Side-chain substitutions in a nanobody against a cold-shock protein

The target is the cold-shock protein of Desulfonema ishimotonii: MMIGRVKWFNKDKGYGFIETETYQHVFVHYTCIENGCGIQGLQENEQVMIDEIRRSVQGLQATQVRRVKMRA

The starting nanobody, numbered sequentially along its chain, is: DVQLVESGGGLVQPGGSLRLSCAASESISSLIYLAWYRQGPGEQRELVAVIFIDGDTYYADSVKGRFTISRDNAKNMVYLLMSNLRPEDTAVYYCNRLDADPWGQGTQVTVSS

Backbone model:
Amino acid sequence: MMIGRVKWFNKDKGYGFIETETYQHVFVHYTCIENGCGIQGLQENEQVMIDEIRRSVQGLQATQVRRVKMRA
Amino acid sequence: DVQLVESGGGLVQPGGSLRLSCAASESISSLIYLAWYRQGPGEQRELVAVIFIDGDTYYADSVKGRFTISRDNAKNMVYLLMSNLRPEDTAVYYCNRLDADPWGQGTQVTVSS
């Protein structure tokens, strides 16, 4: 469980990636965002909580992500 | 498992261009994303560009408009075309998936002012 910031997210296709506090990059699909409300997923530069990460042949993938707070 | 080997680095003058190549040991057509990273002296490894299976790309702000990532699935190659190079682009460049272990040896790019 760690905090990250969304570096890029394609709202048309529902995927992107998150940069962690340790500068790792983790792929995210919108279906893995808790209460993400469909394909719109995440916004760039949004802080999120990465609750679960799986390492695979594709690299690091987030399997459960939550939004942390509403931005000002 | 897919092994990725970087090449094409070298010494180049500021304003110059260089194309880096990344050869895969197996087909890359099923890989969802492929990326170039770089690491300068004493710095953390930095994500430079990502290309996704459907052709979408991401570029770090520091290289937007100057670098182009591409992939050739038939040749199992990923490329990074670097233009208008600057001394601060000096680094070892790595090809990988998003932070997948293990990392290759990389290819050195030196931009001499």

All structures and binding changes here are computed predictions rather than laboratory measurements.

Problem 1. Tell me if V50I in the binder's CDR2, with A100S in CDR3, compromises binding.

Solution. Yes, predicted binding is compromised. I50 rests against target F17 as valine does, and position 100 still only grazes the target, so the contacts leave the loss unexplained. The starting design remains the parent, the best design so far, on which each trial builds.

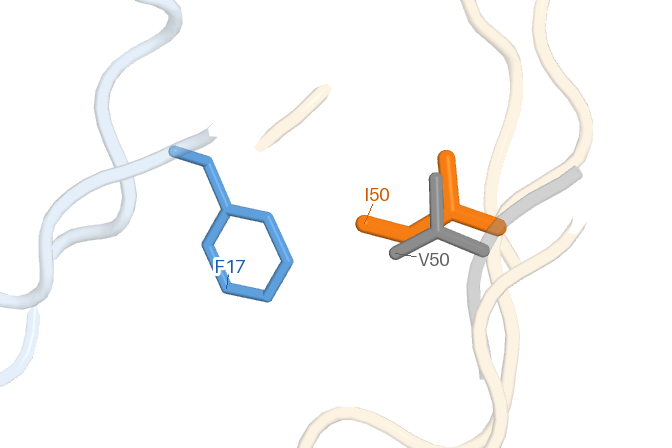
V50I beside target F17, with the old side chain gray, the new one orange and the target blue. The close-ups each come from a single predicted structure, whose polar contacts are dashed; a bond that most other predictions lack is treated as absent in the text.

Problem 2. Do I32D in CDR1 and L98N in CDR3 leave affinity intact?

Solution. No, predicted affinity drops sharply, and no reliable complex emerges. In the parent, I32 lies against target F27 and Q58, while L98 covers target F17, H25 and F27. Polar replacements probably suit this aromatic surface poorly, though either could be responsible.

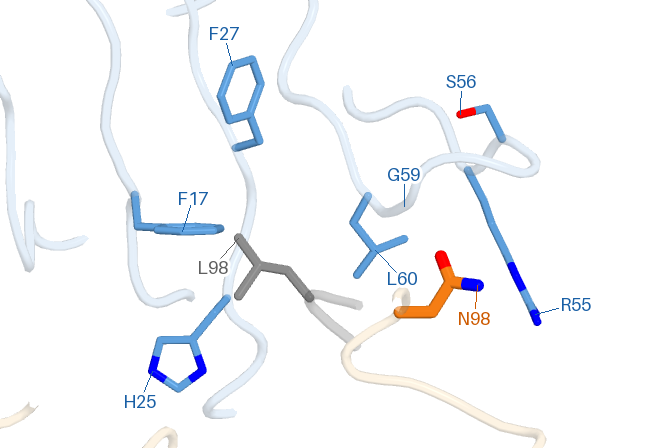
L98N with target F17, H25, F27 and L60.

Problem 3. Would Y33L in CDR1, with F52Y and D56I in CDR2, tighten or loosen the grip?

Solution. Loosen it, in the prediction. L33 keeps target F27 but loses Q58, and Y52 loses target F27. Isoleucine cannot reproduce binder D56's hydrogen bonds to target N10 and Y15 or its salt bridge to K13. Any of these losses may contribute.

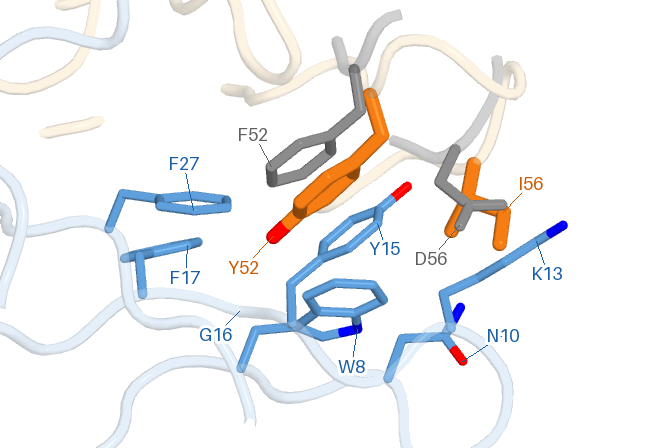
F52Y and D56I with target W8, N10, K13, Y15 and F27.

Problem 4. Would you expect S30R, D54L and L98F, one in each CDR, to destabilise the complex?

Solution. No, the modelled complex is stabilised. R30 gains a backbone hydrogen bond with target Q58. L54 gives up a salt bridge to target K13 and a hydrogen bond to Y15, but packs against both and forms a backbone hydrogen bond with K13. F98 reaches target V26 as well as F17, H25 and F27. A ring plausibly suits these aromatic neighbours, but the credit cannot be divided. All three substitutions carry forward.

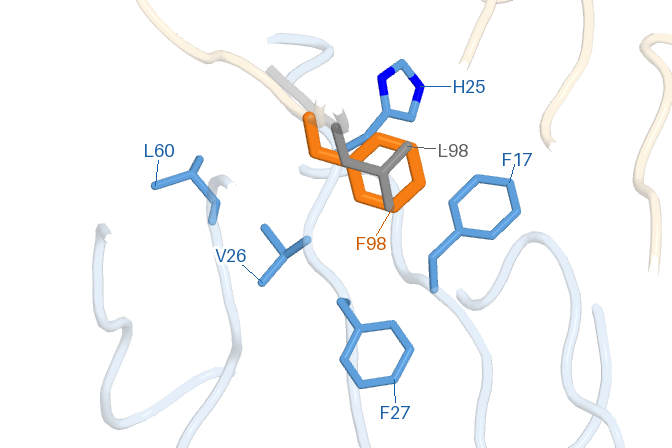
L98F with target F17, H25, V26 and F27.

Problem 5. Tell me if R30S in CDR1 and F52L in CDR2 compromise binding.

Solution. Yes, predicted binding suffers greatly, and the binder cannot be placed with confidence. The parent's F52 sits among target W8, Y15, F17 and F27. Since the starting design docks with S30, losing that ring is the likelier cause.

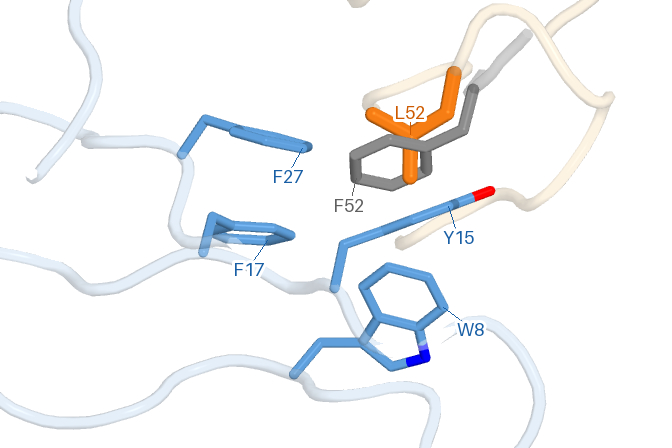
F52L with target W8, Y15, F17 and F27.

Problem 6. Do I32L in CDR1 and D99V in CDR3 leave affinity intact?

Solution. Yes, predicted affinity is about the same. L32, still hydrophobic, keeps target F27 and Q58 and adds Q61. V99 lies against target Y23 and Q24, giving up a hydrogen bond to Q24 and a salt bridge to R55. Gains and losses may cancel, and the parent stays.

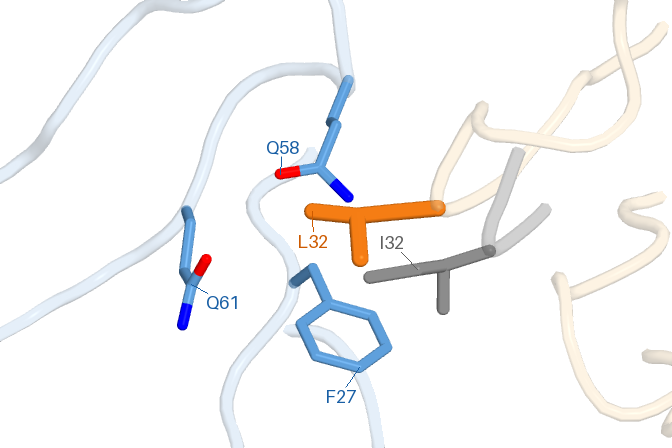
I32L with target F27, Q58 and Q61.

Problem 7. Would Y58K in CDR2 and F98W in CDR3 tighten or loosen the grip?

Solution. Loosen it greatly, as computed. Binder Y58 touches target K7, W8 and F17, whereas lysine keeps only W8. W98 merely brushes the target, suggesting that tryptophan is too bulky for phenylalanine's site. Binder F52 and D56 also lose their packing with target W8.

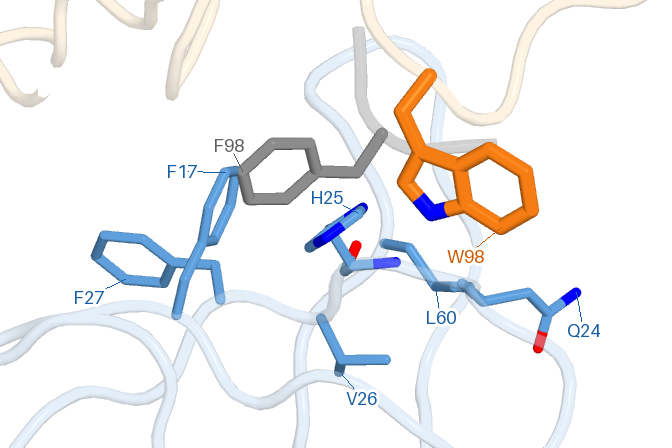
F98W with target F17, H25, V26 and F27.

Problem 8. Would you expect D56H in CDR2 and F98A in CDR3 to destabilise the complex?

Solution. Yes, severely, and the prediction offers no trustworthy arrangement. Histidine lacks the negative charge that pairs binder D56 with target K13, and alanine lacks the ring that covers target F17 and F27. Either loss could matter.

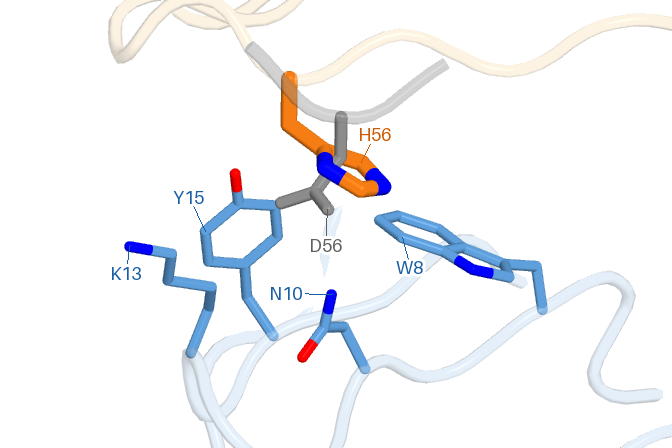
D56H with target W8, N10, K13 and Y15.

Problem 9. Tell me if L31F, F52Y and F98S, one in each CDR, compromise binding.

Solution. Yes, predicted binding is much weaker. Binder position 31 remains peripheral, but Y52 loses target Y15 and F27. S98 hydrogen-bonds to the backbone of target H25 while losing F17, V26 and F27. That polar contact seems a poor exchange for broad nonpolar packing.

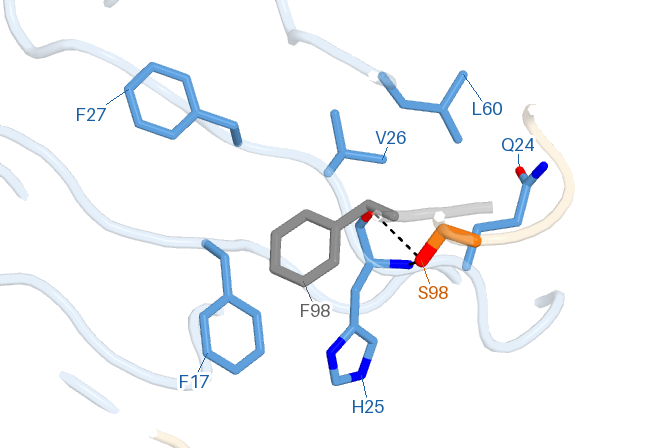
F98S with target F17, Q24, H25 and F27.

Problem 10. Do V50G in CDR2 and F98K in CDR3 leave affinity intact?

Solution. No, computed affinity falls steeply, leaving the binder's placement uncertain. Both parent residues touch target F17. Glycine probably leaves a gap there, while lysine brings charge to a largely nonpolar patch.

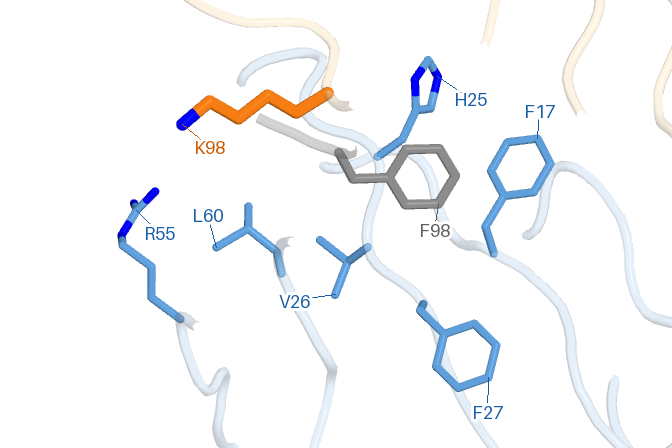
F98K with target F17, H25, V26 and F27.

Problem 11. Would I28L in CDR1 and D101N in CDR3 tighten or loosen the grip?

Solution. Tighten it, the prediction says. Binder position 28 has no consistent target contact before or after, and N101 gains only a glancing one with target R55, so direct contacts explain little. The effect may be indirect, as binder Y33 regains packing against target Q58 and binder D99 regains its hydrogen bond to target H25's backbone. Both substitutions join the parent.

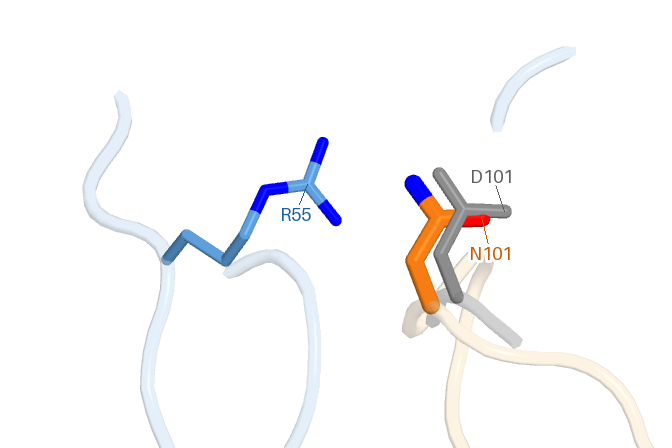
D101N with target R55.

Problem 12. Would you expect R30P in CDR1 and F52Q in CDR2 to destabilise the complex?

Solution. Yes, predicted stability falls a long way, with no dependable docking. Proline may disturb the loop where binder R30 has a backbone hydrogen bond with target Q58. Glutamine puts a polar amide where a ring meets four target aromatics, probably a poor match.

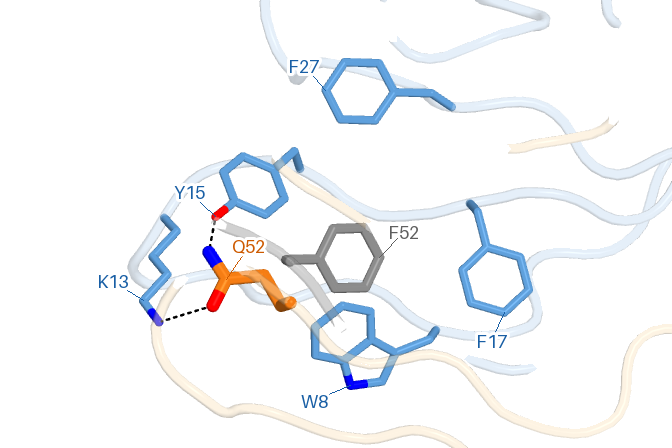
F52Q with target W8, Y15, F17 and F27.

Problem 13. Tell me if L54V in CDR2 and D99N in CDR3 compromise binding.

Solution. Yes, modelled binding weakens. N99 retains all of aspartate's contacts. V54 still touches target K13 and Y15 but loses the backbone hydrogen bond with K13, perhaps because valine branches closer to the main chain.

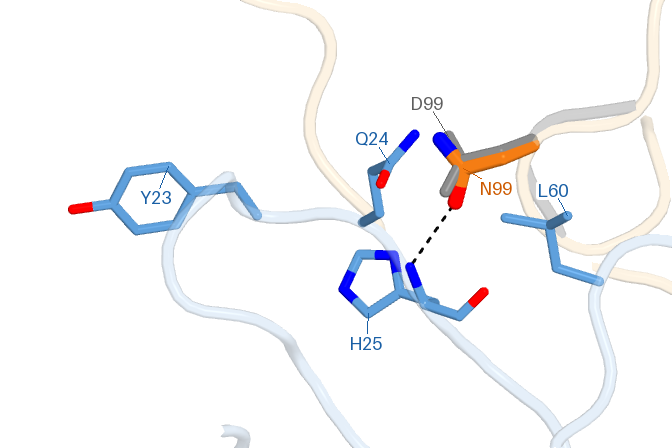
D99N with target Q24, H25 and L60.

Problem 14. Do Y58V in CDR2 and D99R in CDR3 leave affinity intact?

Solution. No, predicted affinity plunges, and no convincing bound structure appears. Valine removes the ring lying against target W8 and F17, and arginine may be repelled by nearby target R55. The trial cannot separate these effects.

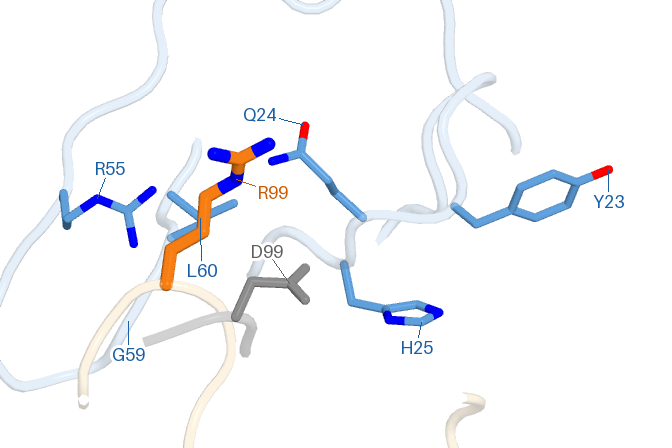
D99R, laid onto the parent's pose, with target Q24, H25, R55 and L60.

Problem 15. Would L31I in CDR1, with F98R and D99S in CDR3, tighten or loosen the grip?

Solution. Loosen it considerably, as modelled. R98 leaves target F17, H25, V26 and F27 and lies by S56, G59 and L60, plausibly because its charge suits the aromatic patch badly. S99 keeps target Q24 and H25 but loses R55 and L60, while binder I31 stays marginal.

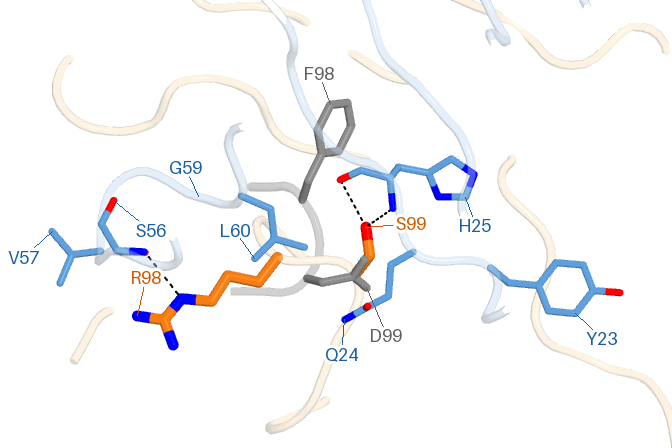
F98R and D99S with target Q24, H25, S56, G59 and L60.

Problem 16. Would you expect T57H in CDR2 and D99G in CDR3 to destabilise the complex?

Solution. No, the complex is predicted to be stabilised. Binder T57 only skims target W8, and H57 makes no lasting contact. G99 loses target Q24, H25 and L60 but keeps a backbone hydrogen bond with R55, while the binder's framework Y37 gains packing against target H25. Glycine may let the loop settle, though neither substitution is tested alone. Both carry forward.

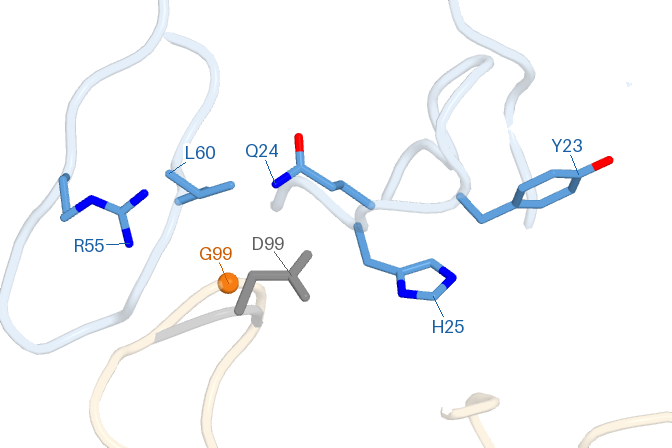
D99G with target Q24, H25, R55 and L60.

Problem 17. Tell me if F52R and Y58W, both in CDR2, compromise binding.

Solution. Yes, predicted binding is badly compromised, with no reliable fit. Both parent rings touch target W8 and F17. Arginine would probably bury a charge there, and tryptophan may crowd its neighbours.

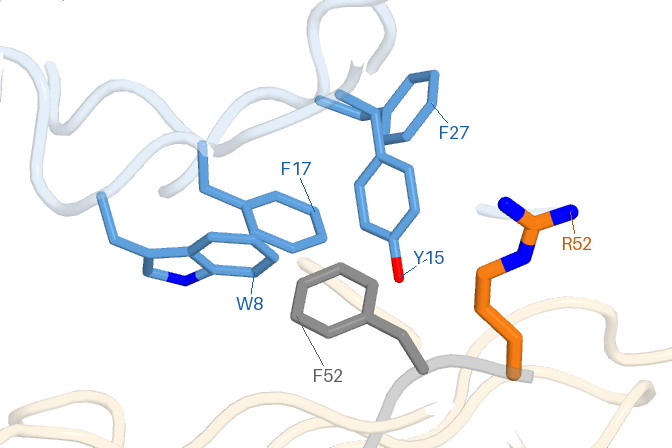
F52R with target W8, Y15, F17 and F27.

Problem 18. Do R30Y and L31I, both in CDR1, leave affinity intact?

Solution. No, computed affinity drops heavily. I31, like leucine, only grazes target V57 and Q58, but binder positions 30 and 32 lose their backbone hydrogen bonds with target Q58. Binder F98 also loses its backbone bond to target L60. New bonds form elsewhere, suggesting a shifted, less favorable fit.

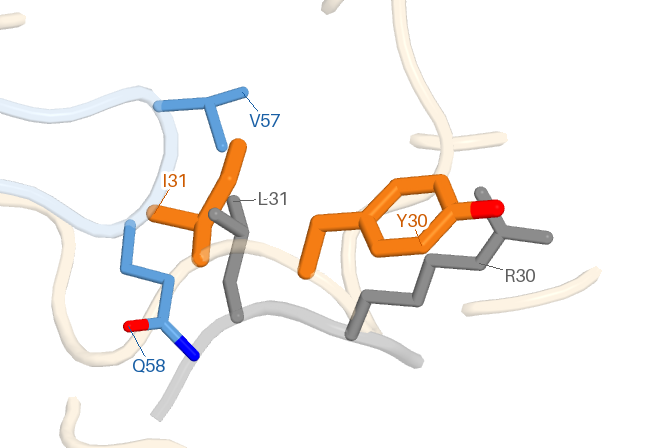
R30Y and L31I with target V57 and Q58.

The best design comes from trial 16 and carries I28L, S30R, D54L, T57H, L98F, D99G and D101N. Its interface is confidently modelled, and it is predicted to bind far better than the starting nanobody.

Its sequence is: DVQLVESGGGLVQPGGSLRLSCAASESLSRLIYLAWYRQGPGEQRELVAVIFILGDHYYADSVKGRFTISRDNAKNMVYLLMSNLRPEDTAVYYCNRFGANPWGQGTQVTVSS

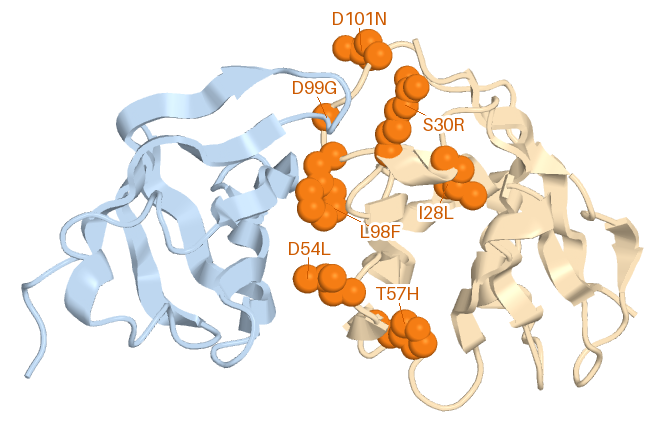
The final complex, with the target pale blue, the binder pale orange and side chains that differ from the start as orange spheres.

So what does this target want? The predictions favor nonpolar cover for its aromatic face of W8, Y15, F17 and F27. The binder supplies this with phenylalanine at 52 and 98, tyrosine at 33 and 58, and aliphatic side chains at 32, 47 and 50. Around that core, they favor binder D56 facing target N10, K13 and Y15, and backbone hydrogen bonds with target K13, R55, Q58 and L60. The best design makes these with L54, G99, R30, I32 and F98, and needs no acid at 54, 99 or 101.

The predictions argue against replacing binder F52, even with tyrosine, putting small, polar, charged or oversized residues at 98, or disturbing binder Y58 or R30. Every trial changes several residues, so these preferences are inferences from recurring patterns.